The target is the small subunit of acetolactate synthase II from Gammaproteobacteria, or possibly one domain of it.

Target sequence: MRYQFEMTLRRAEGALVRVLGTTERRGFRPLTFEGAAGEDDDRWSLRMTVEGDRAASALQGQLAKLYDCLSVEVQPCR

The starting binder is an antibody Fv: VH: QVQLVQSGAEVKKPGASVKVSCKASGYTFTLYGIHWVRQAPGQGLEWMGYIDIGKGDTKYNEKFKGKATMTSDTSASTAYMELSSLRSDDTAVYYCARDSFLNPYLLEYWGQGTTVTVSS VL: DIVMTQSPSTLSASVGDRVTITCKASQSIDDNLAWYQQKPGKAPKLLISDASTLESGVPSRFSGSGSGTEFTLTISSLQPDDFATYFCQQTKTSPLTFGQGTKLEIK

A model of the two together, with the target as the first chain:
Amino acid sequence: MRYQFEMTLRRAEGALVRVLGTTERRGFRPLTFEGAAGEDDDRWSLRMTVEGDRAASALQGQLAKLYDCLSVEVQPCR
Amino acid sequence: QVQLVQSGAEVKKPGASVKVSCKASGYTFTLYGIHWVRQAPGQGLEWMGYIDIGKGDTKYNEKFKGKATMTSDTSASTAYMELSSLRSDDTAVYYCARDSFLNPYLLEYWGQGTTVTVSS
Amino acid sequence: DIVMTQSPSTLSASVGDRVTITCKASQSIDDNLAWYQQKPGKAPKLLISDASTLESGVPSRFSGSGSGTEFTLTISSLQPDDFATYFCQQTKTSPLTFGQGTKLEIK
Repeated sequence: MRYQFEMTLRRAEGALVRVLGTTERRGFRPLTFEGAAGEDDDRWSLRMTVEGDRAASALQGQLAKLYDCLSVEVQPCR
Repeated sequence: QVQLVQSGAEVKKPGASVKVSCKASGYTFTLYGIHWVRQAPGQGLEWMGYIDIGKGDTKYNEKFKGKATMTSDTSASTAYMELSSLRSDDTAVYYCARDSFLNPYLLEYWGQGTTVTVSS
Repeated sequence: DIVMTQSPSTLSASVGDRVTITCKASQSIDDNLAWYQQKPGKAPKLLISDASTLESGVPSRFSGSGSGTEFTLTISSLQPDDFATYFCQQTKTSPLTFGQGTKLEIK
């Protein structure tokens, strides 16, 4: 199944790598990854689509506990 | 390769303070958190809190708020924990530990421990 | 806070034995469990993460299983070097919490 994650991260060294590394470690395959630095507030806005056979809420929980994560939302892909 | 070297044993009287150091090497210090864990004599492991080195943010176990203060000196690759108003039941071994890159609640590497003895 | 309860508190076994240590969480932690080994006078050493992932350099006689609230650490053929205290820890949420420990004594 495919899911879209939308995240806000603190702009810190390693933040994007942690998101991708966690995604792969939990058995999800990233399909798309798009992000931009937020305005002047030291943040990344990130949208990622993934494919996997596990519940998306499990990945959401793992991403939410990362030091850099301020918010994470998930929806099934249409 | 990853190494955490803690300061030496301390003997203190009740009411004093102690500051334990944890010098890190073999990795990029600012990419990880440093946690502090205590072990009283003959007892289990008790998490005290962490410092996120890159941002300087701290989180304390509620039990140790006001007792412990966690800081770092990024230029020295060193984390510190200060214990204030020492009591005899603060006698323990205090460990620093580095978390995992992908899991801030997983303690991958540990310092050798610092024994703090509080006695009259 | 998530309470972690280990059993047994002490385990006596002989070299070559298969031993199993159990860890229970007061609520579901999915697979967010670590196992540590601690020898007398030494710091804990991480053995297993994510309930079943063996850490680099850890002998293959160690294995972990479980999910949700009940987890086991198994040593398939006990060696003299395995004499130690073992702790589980939930890695799901703050505050980090440990089991009380299981002391493994070699007969």

The target site combines basic helix residues, including Arg18, Arg25, Arg26 and Lys65, with Arg10 on a strand and loops around Glu13 and Tyr67. Binder residues carry H: for the heavy chain or L: for the light chain, and target residues have no prefix. Numbering is sequential along each chain. Every structure and binding outcome described here is computed rather than measured.

## Variant 1

Claim: the H:p.Ser100Asp variant and the starting design bind about equally. True or false?

Result: False; the variant is predicted to bind better. In CDR-H3, serine makes no lasting target contact, whereas aspartate forms a salt bridge with Arg25, taking over from L:Asp50. This variant becomes the running best.

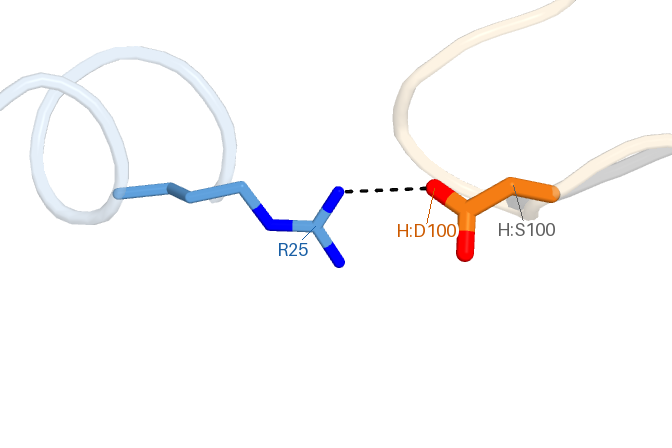
H:p.Ser100Asp beside Arg25, with the old side chain gray, the new one orange and the target residue blue. Dashes in these pictures mark polar contacts in a single prediction; the description keeps to bonds found in a majority of the models.

## Variant 2

Is binding enhanced by H:p.Pro104Ile?

Result: No, predicted binding is diminished. The CDR-H3 proline rests against Lys65, Leu66 and Tyr67. Isoleucine keeps only Tyr67, and the H:Asp57 salt bridge to Arg10 disappears. Proline's ring may shape the loop to fit this surface.

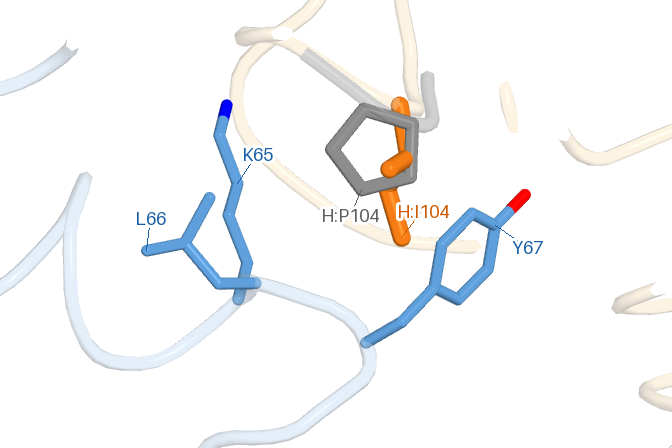
H:p.Pro104Ile with target Lys65, Leu66 and Tyr67.

## Variant 3

Is H:p.Leu102Val likely to strengthen binding?

Result: No, it is expected to weaken it greatly. This CDR-H3 leucine lies across Arg18, Gly21 and Arg25. The shorter valine may not span that stretch of helix, but the variant cannot be placed reliably, so its contacts are unknown.

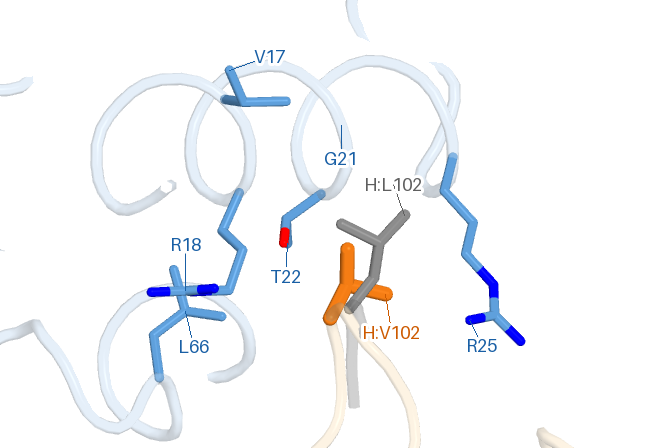
H:p.Leu102Val near target Arg18, Gly21 and Arg25.

## Variant 4

After H:p.Asn103Asp, does the antibody bind more or less avidly?

Result: Far more avidly, the prediction suggests. A hydrogen bond from CDR-H3 to Lys65 becomes a salt bridge, although L:Asn32 loses its hydrogen bond to that lysine. Aspartate adds negative charge at nearly the same size, which probably suits these basic surroundings. The change is carried forward.

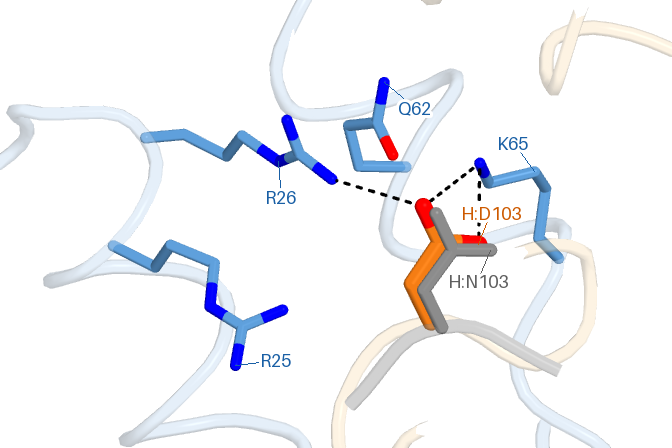
H:p.Asn103Asp with target Arg25, Arg26, Gln62 and Lys65.

## Variant 5

Is binding increased, decreased or unchanged by H:p.Phe101Asp?

Result: Sharply decreased, as modelled. The CDR-H3 phenylalanine packs against Val17 and Arg18, while aspartate only grazes Arg18 and Arg25. The H:Leu31 backbone hydrogen bond to Arg18 and the H:Pro104 contact with Leu66 also go. Even beside arginines, negative charge apparently cannot replace the ring's packing.

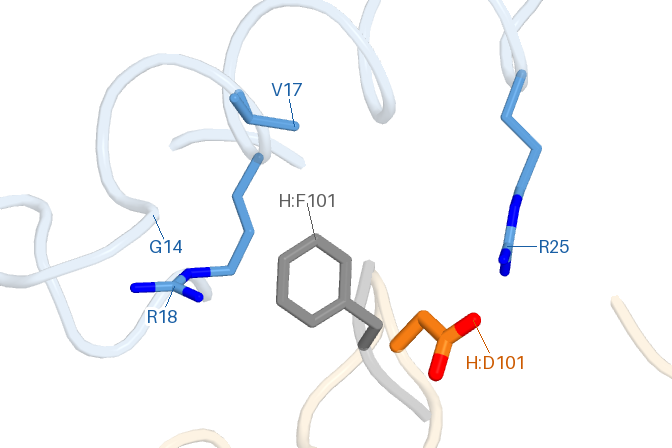
H:p.Phe101Asp near target Val17, Arg18 and Arg25.

## Variant 6

Is it correct to say that the H:p.Asp99Phe variant outperforms the running best?

Result: No; it is predicted to underperform by a wide margin. This CDR-H3 aspartate both packs against Tyr67 and hydrogen-bonds to it. Phenylalanine cannot make that side-chain bond and may be too bulky, though there is no dependable model of the complex to confirm this.

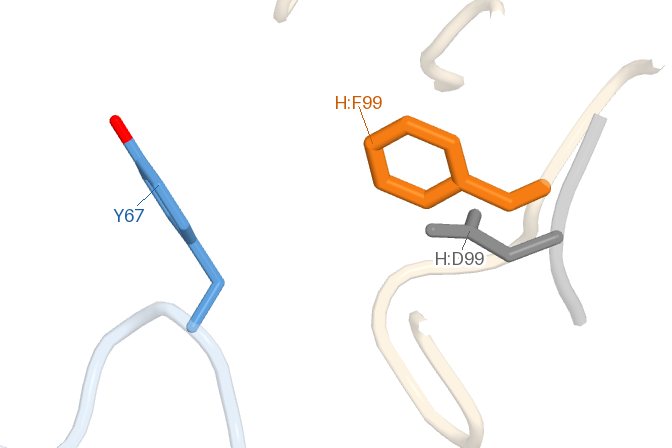
H:p.Asp99Phe beside target Tyr67.

## Variant 7

Claim: the H:p.Phe101Glu variant and the running best bind about equally. True or false?

Result: False; the variant is computed to bind worse. Packing against Val17 and Arg18 shrinks to a glancing contact with Arg18. Again H:Leu31 loses its backbone bond to Arg18, and H:Pro104 loses Leu66. The penalty is milder than with aspartate, perhaps because glutamate has more nonpolar length.

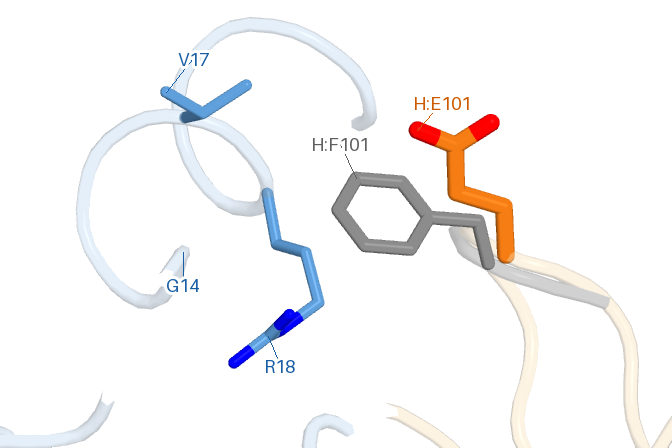
H:p.Phe101Glu with target Gly14, Val17 and Arg18.

## Variant 8

Is binding enhanced by H:p.Phe101Gly?

Result: No, predicted binding is greatly diminished. The ring that covers Val17 and Arg18 is gone, and no trustworthy bound arrangement emerges. Together with the acidic replacements, this suggests a need for hydrophobic bulk here.

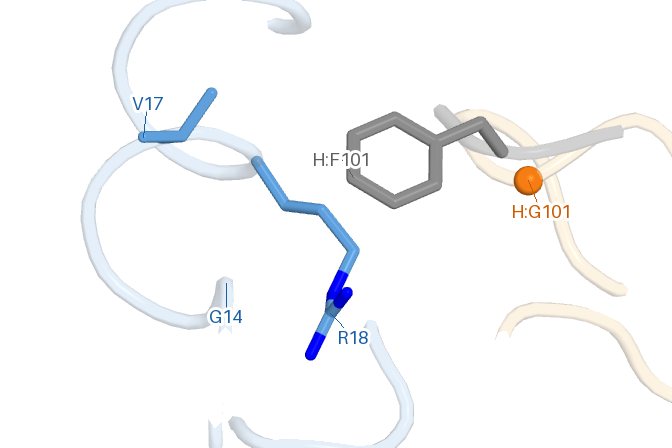
H:p.Phe101Gly with target Gly14, Val17 and Arg18.

## Variant 9

Is H:p.Leu102Tyr likely to strengthen binding?

Result: No, it is expected to weaken it. Tyrosine preserves the packing against Arg18, Gly21 and Arg25 but lacks the backbone hydrogen bond to Thr22 that leucine makes in the running best. H:Phe101 gains a backbone bond to Arg18, so the larger ring may be shifting the loop.

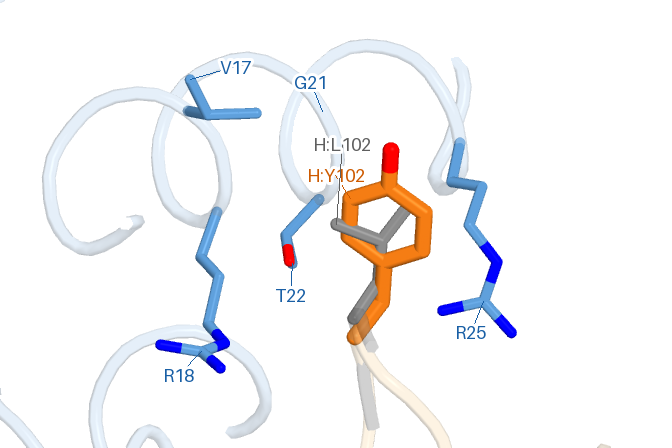
H:p.Leu102Tyr near target Arg18, Gly21, Thr22 and Arg25.

## Variant 10

After H:p.Pro104Leu, does the antibody bind more or less avidly?

Result: Much less avidly, according to the prediction. Leucine retains proline's contacts with Leu66 and Tyr67 but loses Lys65. Salt bridges appear from H:Lys55 to Asp68 and from L:Asp50 to Arg25, as does a backbone bond from H:Phe101 to Arg18. The contacts alone do not explain so large a drop; as with isoleucine, losing proline's rigidity may matter.

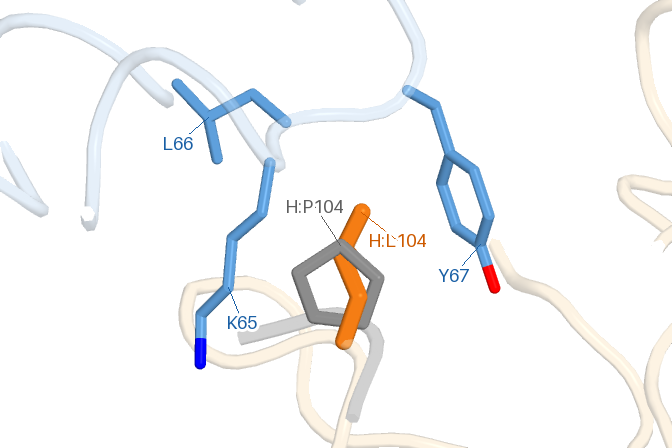
H:p.Pro104Leu with target Lys65, Leu66 and Tyr67.

## Variant 11

Does H:p.Asp100Gly leave binding increased, decreased or unchanged?

Result: Decreased, as modelled. Glycine gives up the salt bridge to Arg25 and holds no stable contact. L:Asp50 pairs with Arg25 again, but seems an incomplete substitute for an acid on CDR-H3.

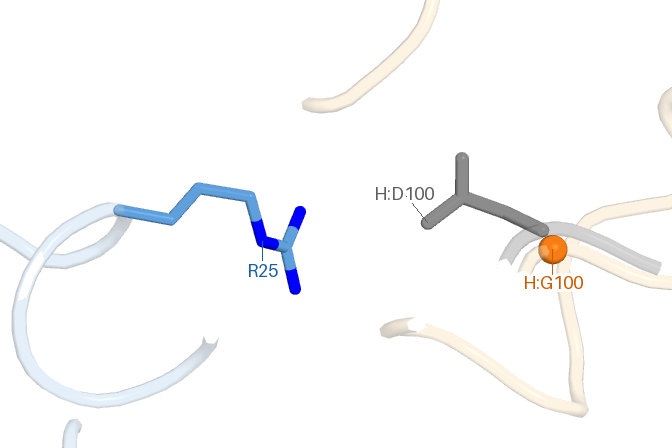
H:p.Asp100Gly beside target Arg25.

## Variant 12

Is it correct to say that the H:p.Leu102Asp variant outperforms the running best?

Result: No; its computed binding falls far short. Aspartate sits against Gly21 and Thr22 and keeps the backbone bond, but leucine's packing against Arg18 and Arg25 is lost. L:Asp50 regains Arg25 without rescuing the variant. The arginines' hydrocarbon stems probably favor a nonpolar partner here.

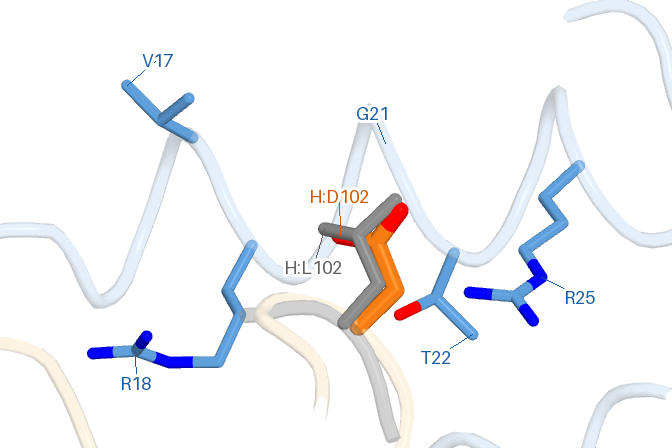
H:p.Leu102Asp near target Arg18, Gly21, Thr22 and Arg25.

## Variant 13

Claim: the H:p.Leu102Gly variant and the running best bind about equally. True or false?

Result: False; predicted binding is far worse. The backbone bond to Thr22 survives, and H:Thr30 gains a hydrogen bond to Glu13, but all of leucine's packing vanishes. The side chain therefore appears to supply much of this position's value.

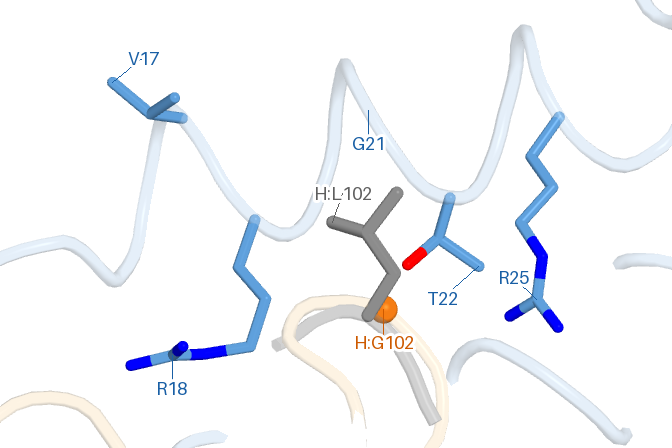
H:p.Leu102Gly near target Arg18, Gly21, Thr22 and Arg25.

## Variant 14

Is binding enhanced by H:p.Asp103Glu?

Result: No, modelled binding is diminished. Glutamate keeps the Lys65 salt bridge and adds another to Arg26, while L:Asp50 regains Arg25. However, H:Pro104 no longer packs against Lys65. The longer side chain may disturb the local fit by more than the added charge pairs repay.

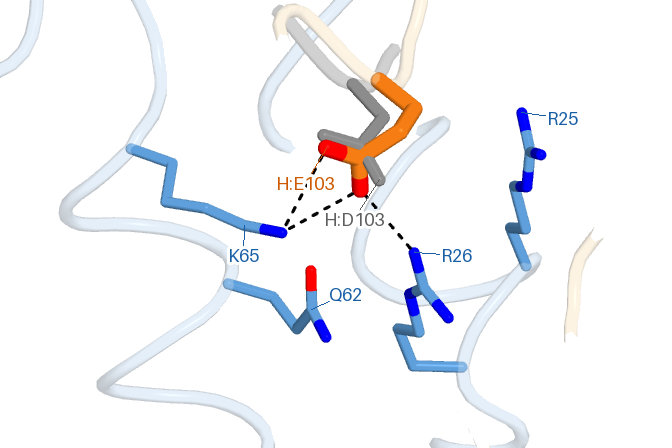
H:p.Asp103Glu with target Arg25, Arg26, Gln62 and Lys65.

## Variant 15

Is H:p.Asp52Tyr likely to strengthen binding?

Result: Yes, stronger binding is predicted. In CDR-H2, aspartate rests against Tyr67 alone; tyrosine also packs against Asp68 and hydrogen-bonds to it. Nearby, H:Lys55 escapes a close like-charge encounter with Arg10, meets Ala12 and hydrogen-bonds to the Arg11 backbone. A larger, neutral side chain plausibly suits a spot beside an acidic target residue. This variant becomes the running best.

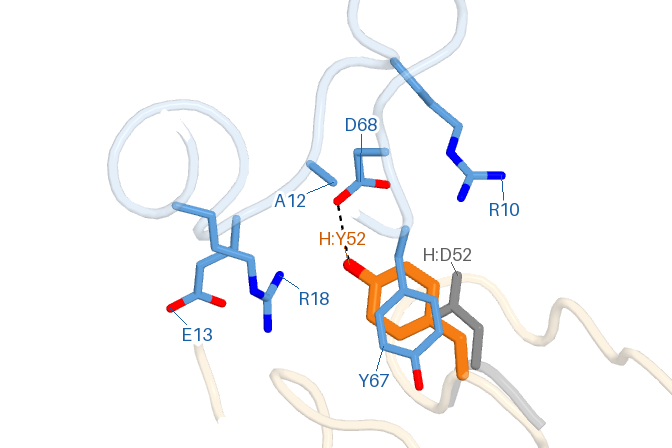
H:p.Asp52Tyr near target Arg10, Ala12, Tyr67 and Asp68.

## Variant 16

After H:p.Asp103Gly, does the antibody bind more or less avidly?

Result: Less avidly, the prediction suggests. Glycine loses the Lys65 salt bridge and merely brushes Arg25, while H:Leu102 loses its backbone bond to Thr22. Aspartate may thus help position its neighbor as well as supply charge.

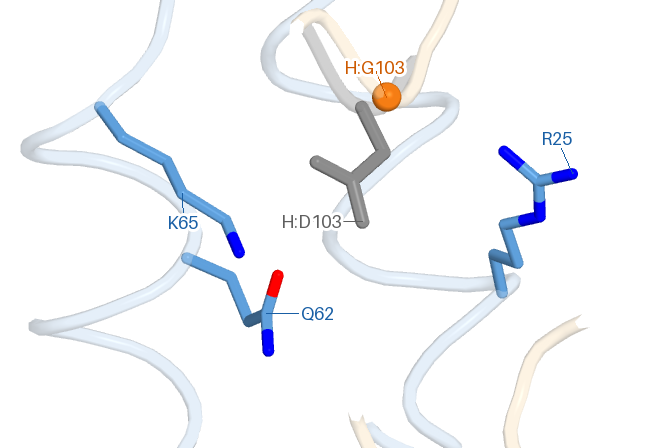
H:p.Asp103Gly with target Arg25, Gln62 and Lys65.

## The overall best

Variant 15 is the best design, combining H:p.Ser100Asp, H:p.Asn103Asp and H:p.Asp52Tyr. It is predicted to bind far better than the starting design, and its interface is modelled with confidence.

Final sequence: VH: QVQLVQSGAEVKKPGASVKVSCKASGYTFTLYGIHWVRQAPGQGLEWMGYIYIGKGDTKYNEKFKGKATMTSDTSASTAYMELSSLRSDDTAVYYCARDDFLDPYLLEYWGQGTTVTVSS VL: DIVMTQSPSTLSASVGDRVTITCKASQSIDDNLAWYQQKPGKAPKLLISDASTLESGVPSRFSGSGSGTEFTLTISSLQPDDFATYFCQQTKTSPLTFGQGTKLEIK

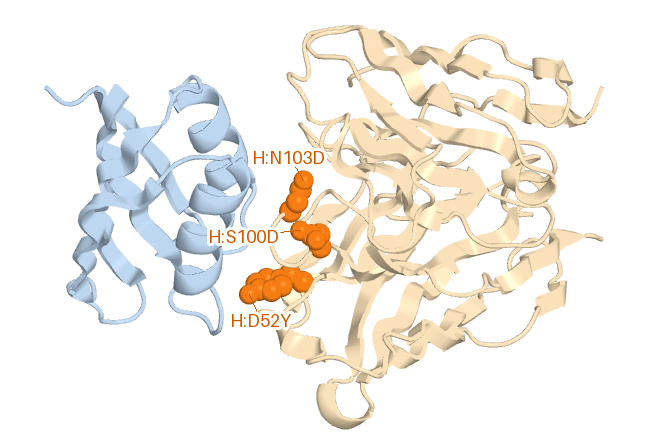
The whole final complex, with the target pale blue, the binder pale orange and side chains that differ from the start as orange spheres.

## What this target wants

The predictions favor a CDR-H3 that sets short acids around a hydrophobic core. H:Asp100 pairs with Arg25, H:Asp103 pairs with Lys65, and H:Asp99 hydrogen-bonds to Tyr67. H:Phe101 and H:Leu102 cover the helix between Val17 and Arg25, while H:Pro104 fits against Lys65, Leu66 and Tyr67. In CDR-H2, they favor H:Tyr52, an aromatic side chain that can hydrogen-bond to Asp68. Light-chain contacts, including salt bridges from L:Asp31 and L:Asp50 to Arg26, are present but not directly tested.

The predictions disfavor acids or glycine at H:101 and H:102, valine or tyrosine at H:102, phenylalanine at H:99, and leucine or isoleucine at H:104. They also penalize removing the acid at H:100 or H:103, or lengthening it at H:103. Although the site is basic, negative charge appears to help only where it reaches a partner without sacrificing packing.